# Mutational analysis of an antibody Fv designed against GlpE

The target was the thiosulfate sulfurtransferase GlpE from a Cellvibrionales bacterium: MTKLMRIDCETASEIYLQGGSQLIDIRDQESYLAGHIADAIHIDNSSLSQFIASAETSQPLLIYCYHGNSSQQAGEHFINQGFEQVYSVDGGFEQWQHSPPITKKPEA

The starting antibody Fv was: VH: EVQLVQSGPELKKPGASVKVSCKASGYTLTDYTINWVRQAPGQGLEWMGWILALLDLITYADDFKGRFVFSLDTSVSTAYLQISSLKAEDTAVYYCERDDRYFNWGQGTLVTVSS VL: DIQVTQSPSSLSASVGDRVTITCITSTDISNQLNWYQQKPGKVPKLLISGASILAPGVPSRFSGSGSGTDFTLTISSLQPEDVATYYCLQFYGRTLTFGQGTKVEIK

The two are predicted to dock like this:
């Protein structure tokens, strides 16, 4: 049975920088636009179905929210959708923004 | 500014039902996790559970599995807490709270259950 | 579920005193603990996020420390407006848990 993996921000960065993973941000749009982990795909109500339909479920999926708790529940949902390697990032963007692999900020 | 506005106070008899609303203004509710928190008079804060609006996924704290039901109506950006078979010990202020950078709280809804 | 034990349940101190409040968790929660202040009749207000990060607009006399299982909120010099009940909240687990609260009063 596939099980959700919880990882810290350092481990999340290592997995992301290896390549071959998908990174999603499930925070609100305003927060995403204010700053997000580089190349993270924003998932909201309008993009969720298309993401699930087009995603490679055999690739690692990293999920972060603002604080690291709702990404755990979201991760369980993606496992139920057939995703085989799902990671929730402990501390969420609140923590990861201080030690990211690359952070994309809004342009001035 | 983002605000959570809750429905007004309720006075109910034991055995009745109540539905507390929590309306988000200025944004789409589906982008957030909504927590429900109870505080009985003179008591501490008690996490009841949450709804991840993006996926309509619900988690209840163990003590709140049963008579307490969370729901969403995304067409009106409103989360709901329904309590059935009300008991006197359900008398409390019920808060909704948005799990975001600012931890925004609704103003609370007093539900009073007395005969 | 992760259990949180907050102590003391109440305290009384003089203006200017250093006040400490502790929360101990049943398992290692890293730094995933918030502190809230609640004045009578008001909604809770975030003071400290992530164990040690001061929330915007919160006076610098408030600080948080700890990691793992032992966490402390400190008020370096108690002021009259600090009379409130203080709560910690763990948010590491799939479920969230508040501490029981600490009522702070002025002697």
């Amino acid at each position: 049975m596939t099980k959700l993996m919880r990882i810290d921000c350092e481990t999340a960065s290592e997995i992301y920088l290896q390549g071959g993973s998908q990174l999603i941000d499930i925070r609100d749009q305003e927060s995403y636009l204010a700053g997000h982990i580089a190349d993270a795909i924003h998932i909201d109500n309008s993009s969720l179905s298309q993401f699930i339909a087009s995603a490679e479920t055999s690739q690692p999926l990293l999920i972060y929210c603002y604080h690291g708790n709702s990404s755990q529940q979201a991760g369980e949902h993606f496992i139920n959708q057939g995703f085989e390697q799902v990671y929730s990032v402990d501390g969420g963007f609140e923590q990861w923004q201080h030690s990211p692999p690359i952070t994309k900020k809004p342009e001035a | 500014e983002v605000q959570l506005v809750q429905s007004g106070p309720e006075l109910k008899k034991p055995g009745a039902s109540v539905k507390v609303s929590c309306k988000a203004s200025g944004y789409t509710l589906t982008d957030y996790t909504i927590n429900w928190v109870r505080q009985a008079p003179g008591q501490g804060l008690e996490w009841m559970g949450w709804i991840l609006a993006l996926l309509d996924l619900i988690t209840y704290a163990d003590d709140f599995k049963g008579r307490f039901v969370f729901s969403l109506d995304t067409s009106v950006s409103t989360a709901y807490l329904q309590i059935s078979s009300l008991k006197a010990e359900d008398t409390a202020v019920y808060y909704c709270e948005r799990d975001d950078r600012y931890f925004n709280w609704g103003q609370g809804t007093l539900v009073t259950v007395s005969s | 579920d992760i259990q949180v034990t907050q102590s003391p349940s109440s305290l009384s101190a003089s203006v200017g005193d250093r006040v400490t409040i502790t929360c101990i968790t049943s398992t290692d929660i890293s730094n995933q603990l918030n502190w809230y202040q609640q004045k009578p009749g008001k909604v809770p207000k975030l003071l400290i996020s992530g164990a040690s990060i001061l929330a915007p607009g919160v006076p610098s006399r408030f600080s948080g420390s700890g990691s793992g299982t032992d966490f402390t909120l400190t008020i370096s010099s108690l002021q009259p407006e600090d009379v409130a009940t203080y709560y910690c909240l763990q948010f590491y687990g799939r479920t969230l848990t508040f501490g029981q609260g600490t009522k702070v009063e002025i002697k």

Residues were numbered sequentially along each chain, with H: and L: marking the antibody's heavy and light chains and target residues left unprefixed. All structures and changes in binding were computed, and none was measured.

In the starting model, leucines of CDR-H2 covered a largely hydrophobic patch around I26, L48, A74 and H77, while CDR-H1 lay against D28 and N45. CDR-H3 met the loop bearing Y66 and H67, and CDR-L3 reached H67, R6, Q72 and E76.

## 1. H:D99Q and H:R101L

The first design combined H:D99Q and H:R101L in CDR-H3, where the aspartate had grazed H67 and N69 and the arginine had rested on Y66. Computationally, it bound far less favorably than the starting design and was discarded. No reliable pose emerged, so contacts could not explain the loss.

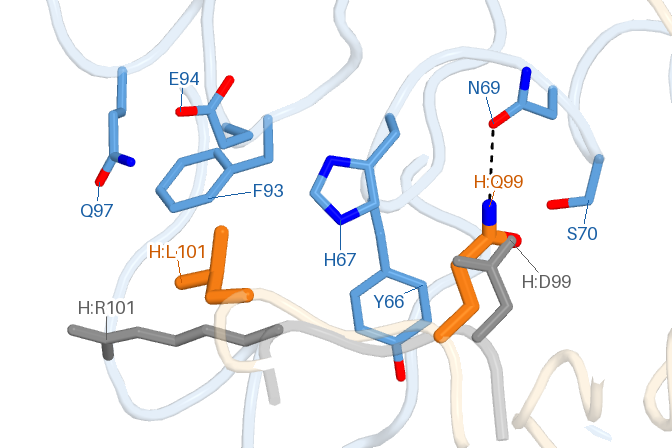
H:R101L and H:D99Q near Y66, H67 and N69, with old side chains gray, new ones orange and target residues blue. Throughout, dashed lines are the polar contacts of just the one model drawn; the text goes by what most predictions agree on, which may be fewer bonds.

## 2. H:D31L and H:F103Y

H:D31L replaced a CDR-H1 aspartate lying against D28, and H:F103Y added a hydroxyl to the CDR-H3 ring contacting H67. Predicted affinity improved, and this became the working design. H:L31 packed against I26 and L48, H:Y103 hydrogen-bonded to H67, and the backbones of H:L29 and H:T33 bonded to N45 and S70, respectively. Both hydrophobic burial and the added bonds may have contributed.

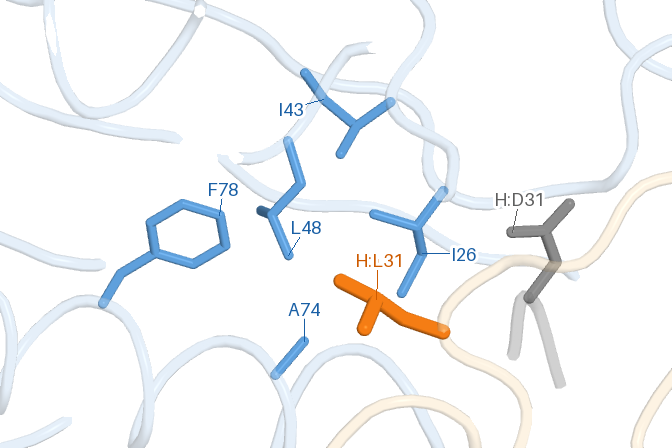
H:D31L beside I26 and L48, with the old binder superimposed on the new pose.

## 3. H:L31D and H:L52D

H:L31D removed the leucine on I26 and L48, while H:L52D removed a CDR-H2 leucine on Q73 and A74. The pair was predicted to disfavor complex formation and was dropped. In a shifted pose, H:D31 sat near the like-charged D44, and H:D52 only brushed S70 and Q73. Repulsion and lost nonpolar packing were plausible causes.

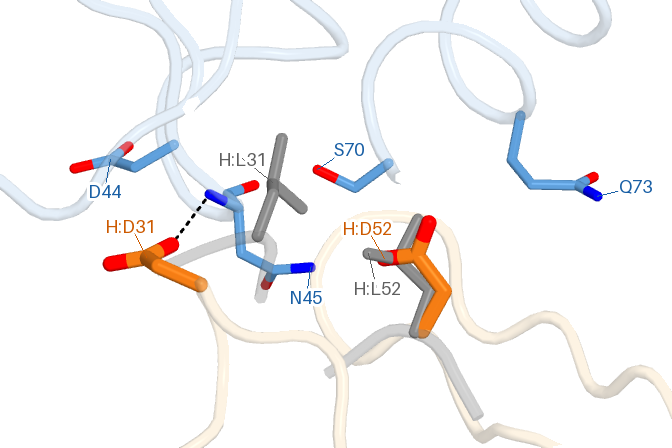
H:L31D and H:L52D with D44, N45, S70 and Q73.

## 4. H:D100V and H:R101L

H:D100V and H:R101L replaced two CDR-H3 residues that each contacted Y66 and made a backbone hydrogen bond to H67. Introducing them brought a steep decline in predicted binding, and neither was kept. The complex could not be modelled with confidence, although the loop may have needed polar side chains to hold its shape.

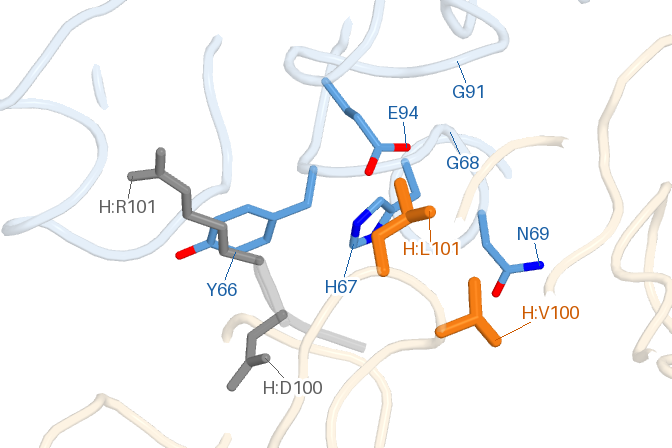
H:R101L and H:D100V near Y66 and H67, superimposed on the earlier pose.

## 5. H:R98N and L:G50N

H:R98N replaced the CDR-H3 arginine salt-bridged to D28, and L:G50N enlarged a CDR-L2 glycine that skirted E94. Modelled binding worsened sharply, leaving the working design unchanged. There was no dependable pose to inspect, but asparagine could not have preserved the charge pair.

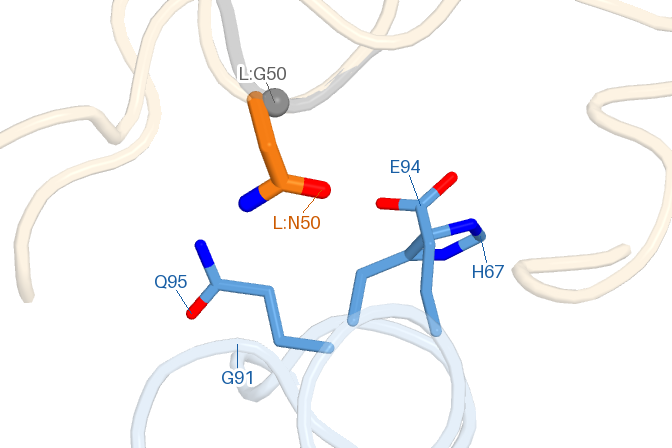
L:G50N near H67, G91 and E94, superimposed on the earlier pose.

## 6. H:Y32S and H:R101E

H:Y32S shortened a CDR-H1 residue that scarcely reached S70, and H:R101E reversed the charge beside Y66 and H67. Versus the working design, this one was predicted to bind better, and it took over. H:E101 kept the arginine's contacts, suggesting that they needed no positive charge, while H:S32 lightly touched I26, Y66 and S70. A new backbone hydrogen bond from L:F91 to N69 may have helped, but neither mutation could be credited alone.

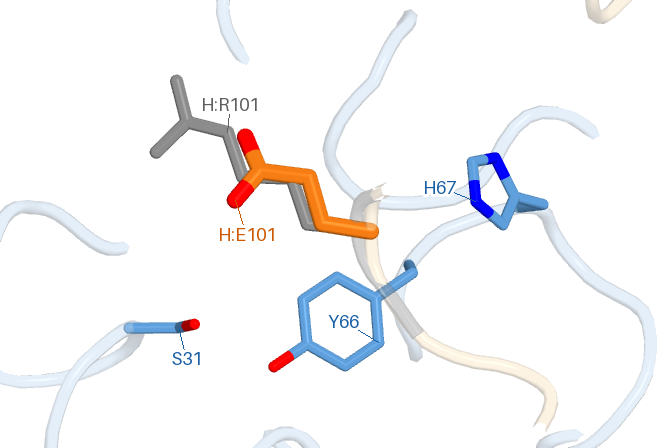
H:R101E with target residues S31, Y66 and H67.

## 7. H:E101R and L:F91Y

H:E101R restored arginine beside Y66 and H67, and L:F91Y altered a CDR-L3 residue contacting H67 and N69. Computationally, the binder compared unfavorably with the working design and was set aside. L:Y91 gained a hydrogen bond to E94, but the pose shifted and backbone bonds to H67, N45 and S70 disappeared, probably outweighing that gain.

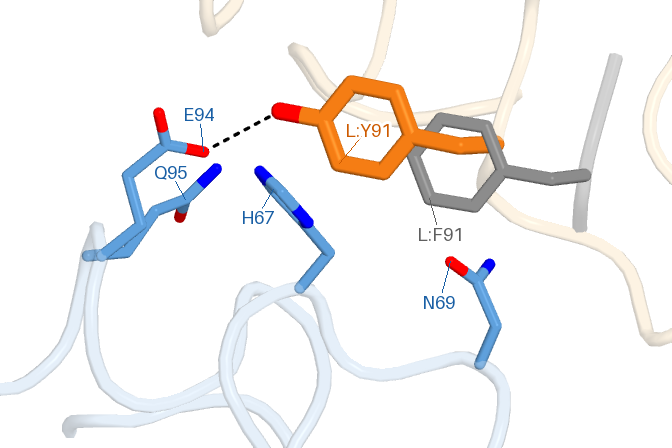
L:F91Y with H67, N69 and E94.

## 8. H:D99Y and H:Y103A

H:D99Y replaced an aspartate that by now hydrogen-bonded to both the backbone and side chain of S70, and H:Y103A removed the ring on H67. Predicted affinity was severely compromised, and both were rejected. The binder adopted a different pose, with H:Y99 against Q73 and H:A103 lacking any stable contact. Two anchors had apparently been lost together.

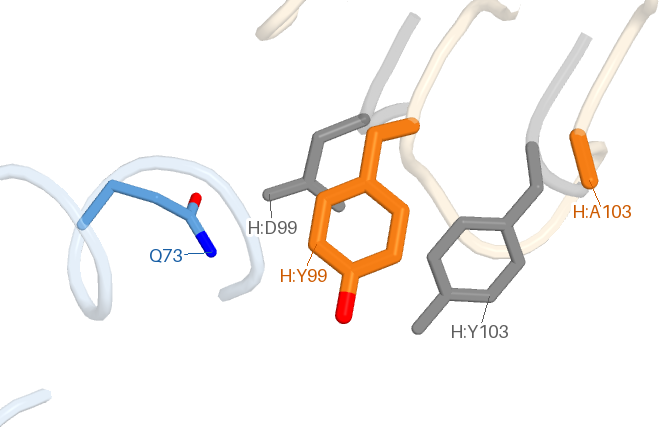
H:D99Y and H:Y103A with Q73, the old binder superimposed on the new pose.

## 9. H:S32N and L:G93D

H:S32N enlarged the serine lying loosely by I26, Y66 and S70, and L:G93D replaced a CDR-L3 glycine that grazed R6 and N69. The pair was predicted to favor complex formation and entered the working design. H:N32 hydrogen-bonded to the I26 backbone and packed against Y66 and S70, while the L:D93 backbone bonded to N69. Turning marginal contacts into defined ones probably explained the gain.

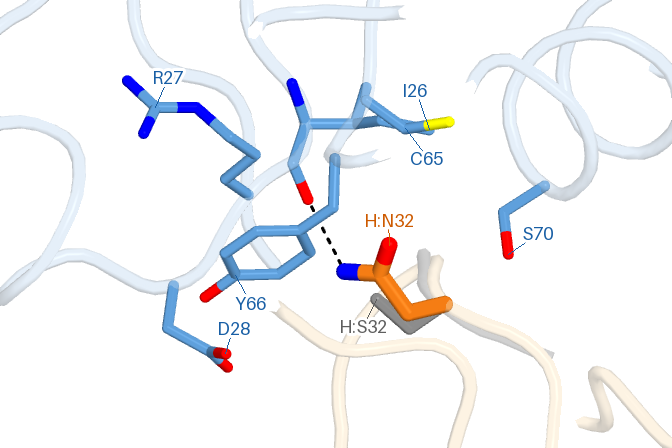
H:S32N among I26, Y66 and S70.

## 10. H:T30F and H:D99V

H:T30F replaced a CDR-H1 threonine marginally touching I26 and D28, and H:D99V removed the carboxylate bonded to S70. Their introduction produced a large decline in computed binding, so the working design stood. In the shifted pose, H:F30 found no lasting partner, H:V99 only brushed H67, and H:T33 lost contacts with S70. Valine's inability to replace the aspartate's hydrogen bonds was a likely cause.

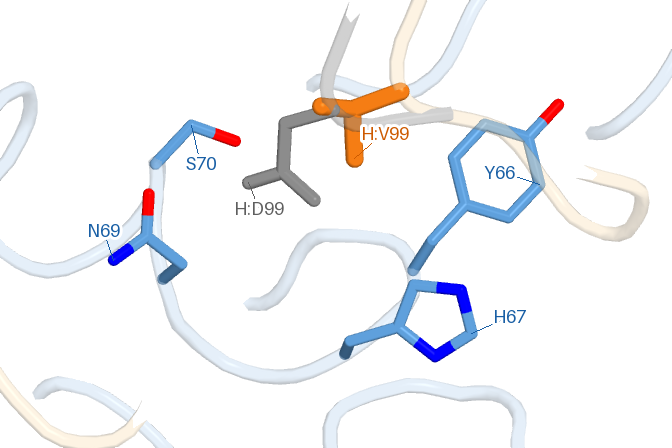
H:D99V with H67, N69 and S70.

## 11. H:E101Q and H:Y103Q

H:E101Q neutralized the glutamate at Y66 and H67, and H:Y103Q replaced the tyrosine on H67. Predicted binding worsened, and neither was retained. Both glutamines preserved the local contacts, and H:Q103 added a hydrogen bond to H67. The cost may have arisen elsewhere, as H:N32 lost its bond to I26 and both L:F91 and L:D93 lost theirs to N69.

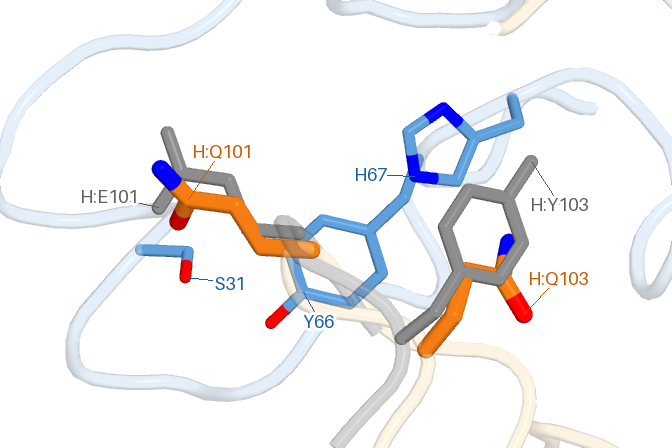
H:E101Q and H:Y103Q beside Y66 and H67.

## 12. H:T30A and L:S49G

H:T30A trimmed the threonine near I26 and D28, and L:S49G removed a framework hydroxyl bonded to E94. Against the working design, the variant was predicted to bind worse and was abandoned. Neither new residue held a steady contact, and the H:T33 backbone bond to S70 vanished. The missing hydrogen bonds offered the simplest explanation.

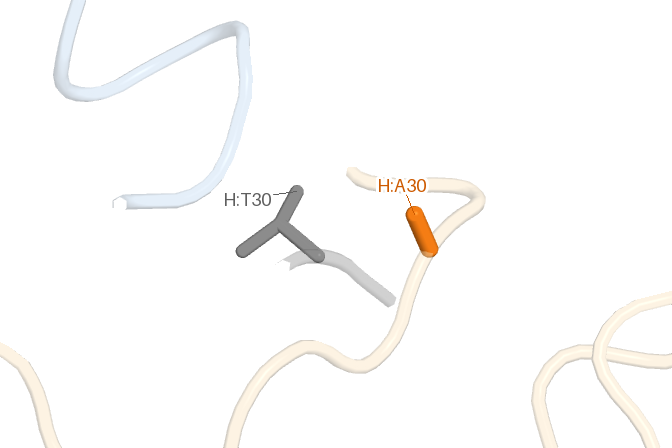
H:T30A, with no target residue close enough to be drawn.

## 13. H:L31W and H:D99T

H:L31W enlarged the residue on I26 and L48, while H:D99T replaced the aspartate holding S70. Computationally, this binder bound far less favorably than the working design and was discarded. H:W31 kept the leucine's packing and added contacts with A74, I43 and S70, but H:T99 merely grazed H67, and H:N32 and H:T33 each lost a hydrogen bond. The tryptophan apparently could not compensate for the disrupted polar network.

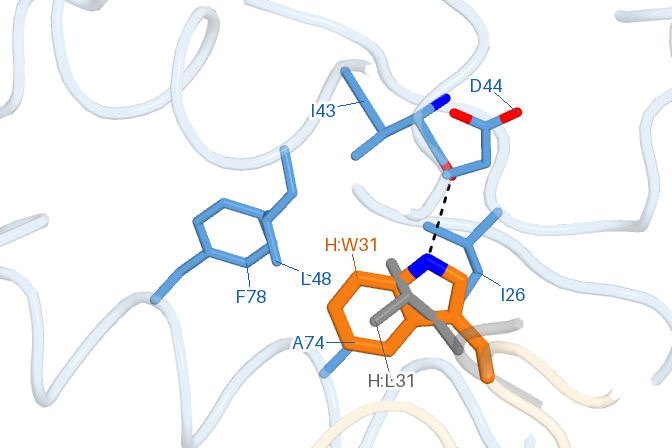
H:L31W among I26, I43, L48 and A74.

## 14. H:L52R and L:I53F

H:L52R replaced the leucine on Q73 and A74, and L:I53F replaced a CDR-L2 isoleucine against E94. Modelled affinity was compromised, and the pair was dropped. H:R52 bonded to the I26 backbone in place of the leucine's packing, and L:F53 made no persistent contact. New backbone bonds to N45 seemingly failed to offset these losses and that of the bonds between H:T33 and S70.

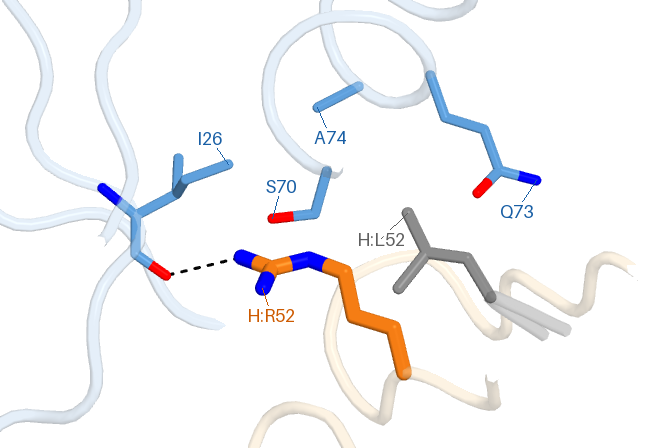
H:L52R with I26, S70, Q73 and A74.

## 15. H:L57I and H:R98P

H:L57I changed the branching of a CDR-H2 residue on H77, and H:R98P replaced the arginine paired with D28. The combination was predicted to disfavor complex formation strongly and was rejected. The pose shifted, H:I57 moved to Q73, and H:P98 had no stable partner. The lost salt bridge and proline's backbone constraint were plausible causes, although neither was tested alone.

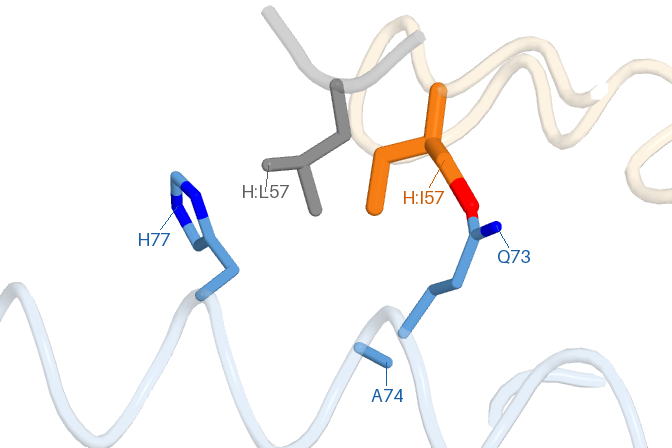
H:L57I with Q73, A74 and H77.

## 16. H:Y27H and H:Y103F

H:Y27H replaced a CDR-H1 tyrosine against D28, and H:Y103F removed the hydroxyl from the ring on H67. Introducing them led to a decline in predicted binding, and neither was kept. H:H27 scarcely reached E30, whereas H:F103 stayed on H67. E94 lost its bond with L:S49 and lay near the like-charged H:E101, which may have compounded the lost D28 packing.

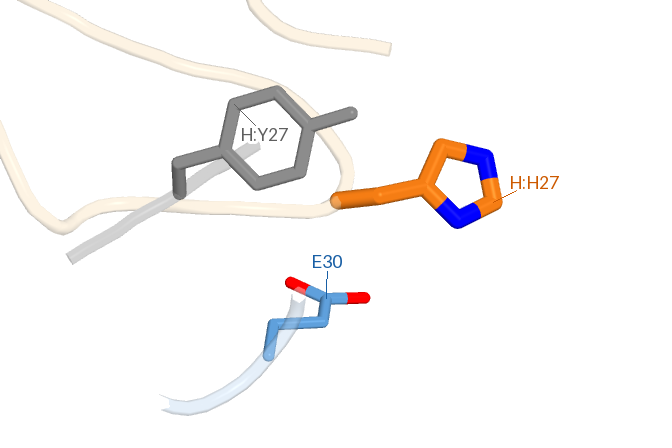
H:Y27H near E30, with the old binder superimposed on the new pose.

## What the predictions favored

Design 9 was the best overall and was predicted to bind far better than the start. It carried H:D31L, H:Y32N, H:R101E, H:F103Y and L:G93D: VH: EVQLVQSGPELKKPGASVKVSCKASGYTLTLNTINWVRQAPGQGLEWMGWILALLDLITYADDFKGRFVFSLDTSVSTAYLQISSLKAEDTAVYYCERDDEYYNWGQGTLVTVSS VL: DIQVTQSPSSLSASVGDRVTITCITSTDISNQLNWYQQKPGKVPKLLISGASILAPGVPSRFSGSGSGTDFTLTISSLQPEDVATYYCLQFYDRTLTFGQGTKVEIK

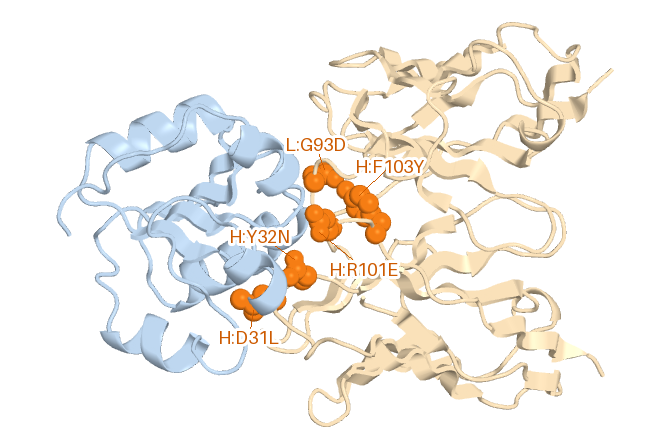
The final complex, with the target pale blue, the binder pale orange and side chains differing from the start as orange spheres.

Because mutations came in pairs, preferences at single positions remained inferences. The predictions most consistently favored arginine at H:98, paired with D28, and aspartate at H:99, bonded to S70, since every design replacing either fared far worse. They also favored leucines at H:31 for I26 and L48 and at H:52 for Q73 and A74, a compact amide at H:32 for the I26 backbone, and tyrosines at H:27 and H:103 against D28 and H67. Acidic residues suited H:100 and H:101 beside Y66. In the light chain, L:S49 and L:I53 met E94, while the backbones of L:F91 and L:D93 held N69.

The predictions argued against charge at H:31 or H:52, aliphatic replacements across H:99 to H:101, and new contacts gained at the expense of the hydrogen bonds around N69 and S70.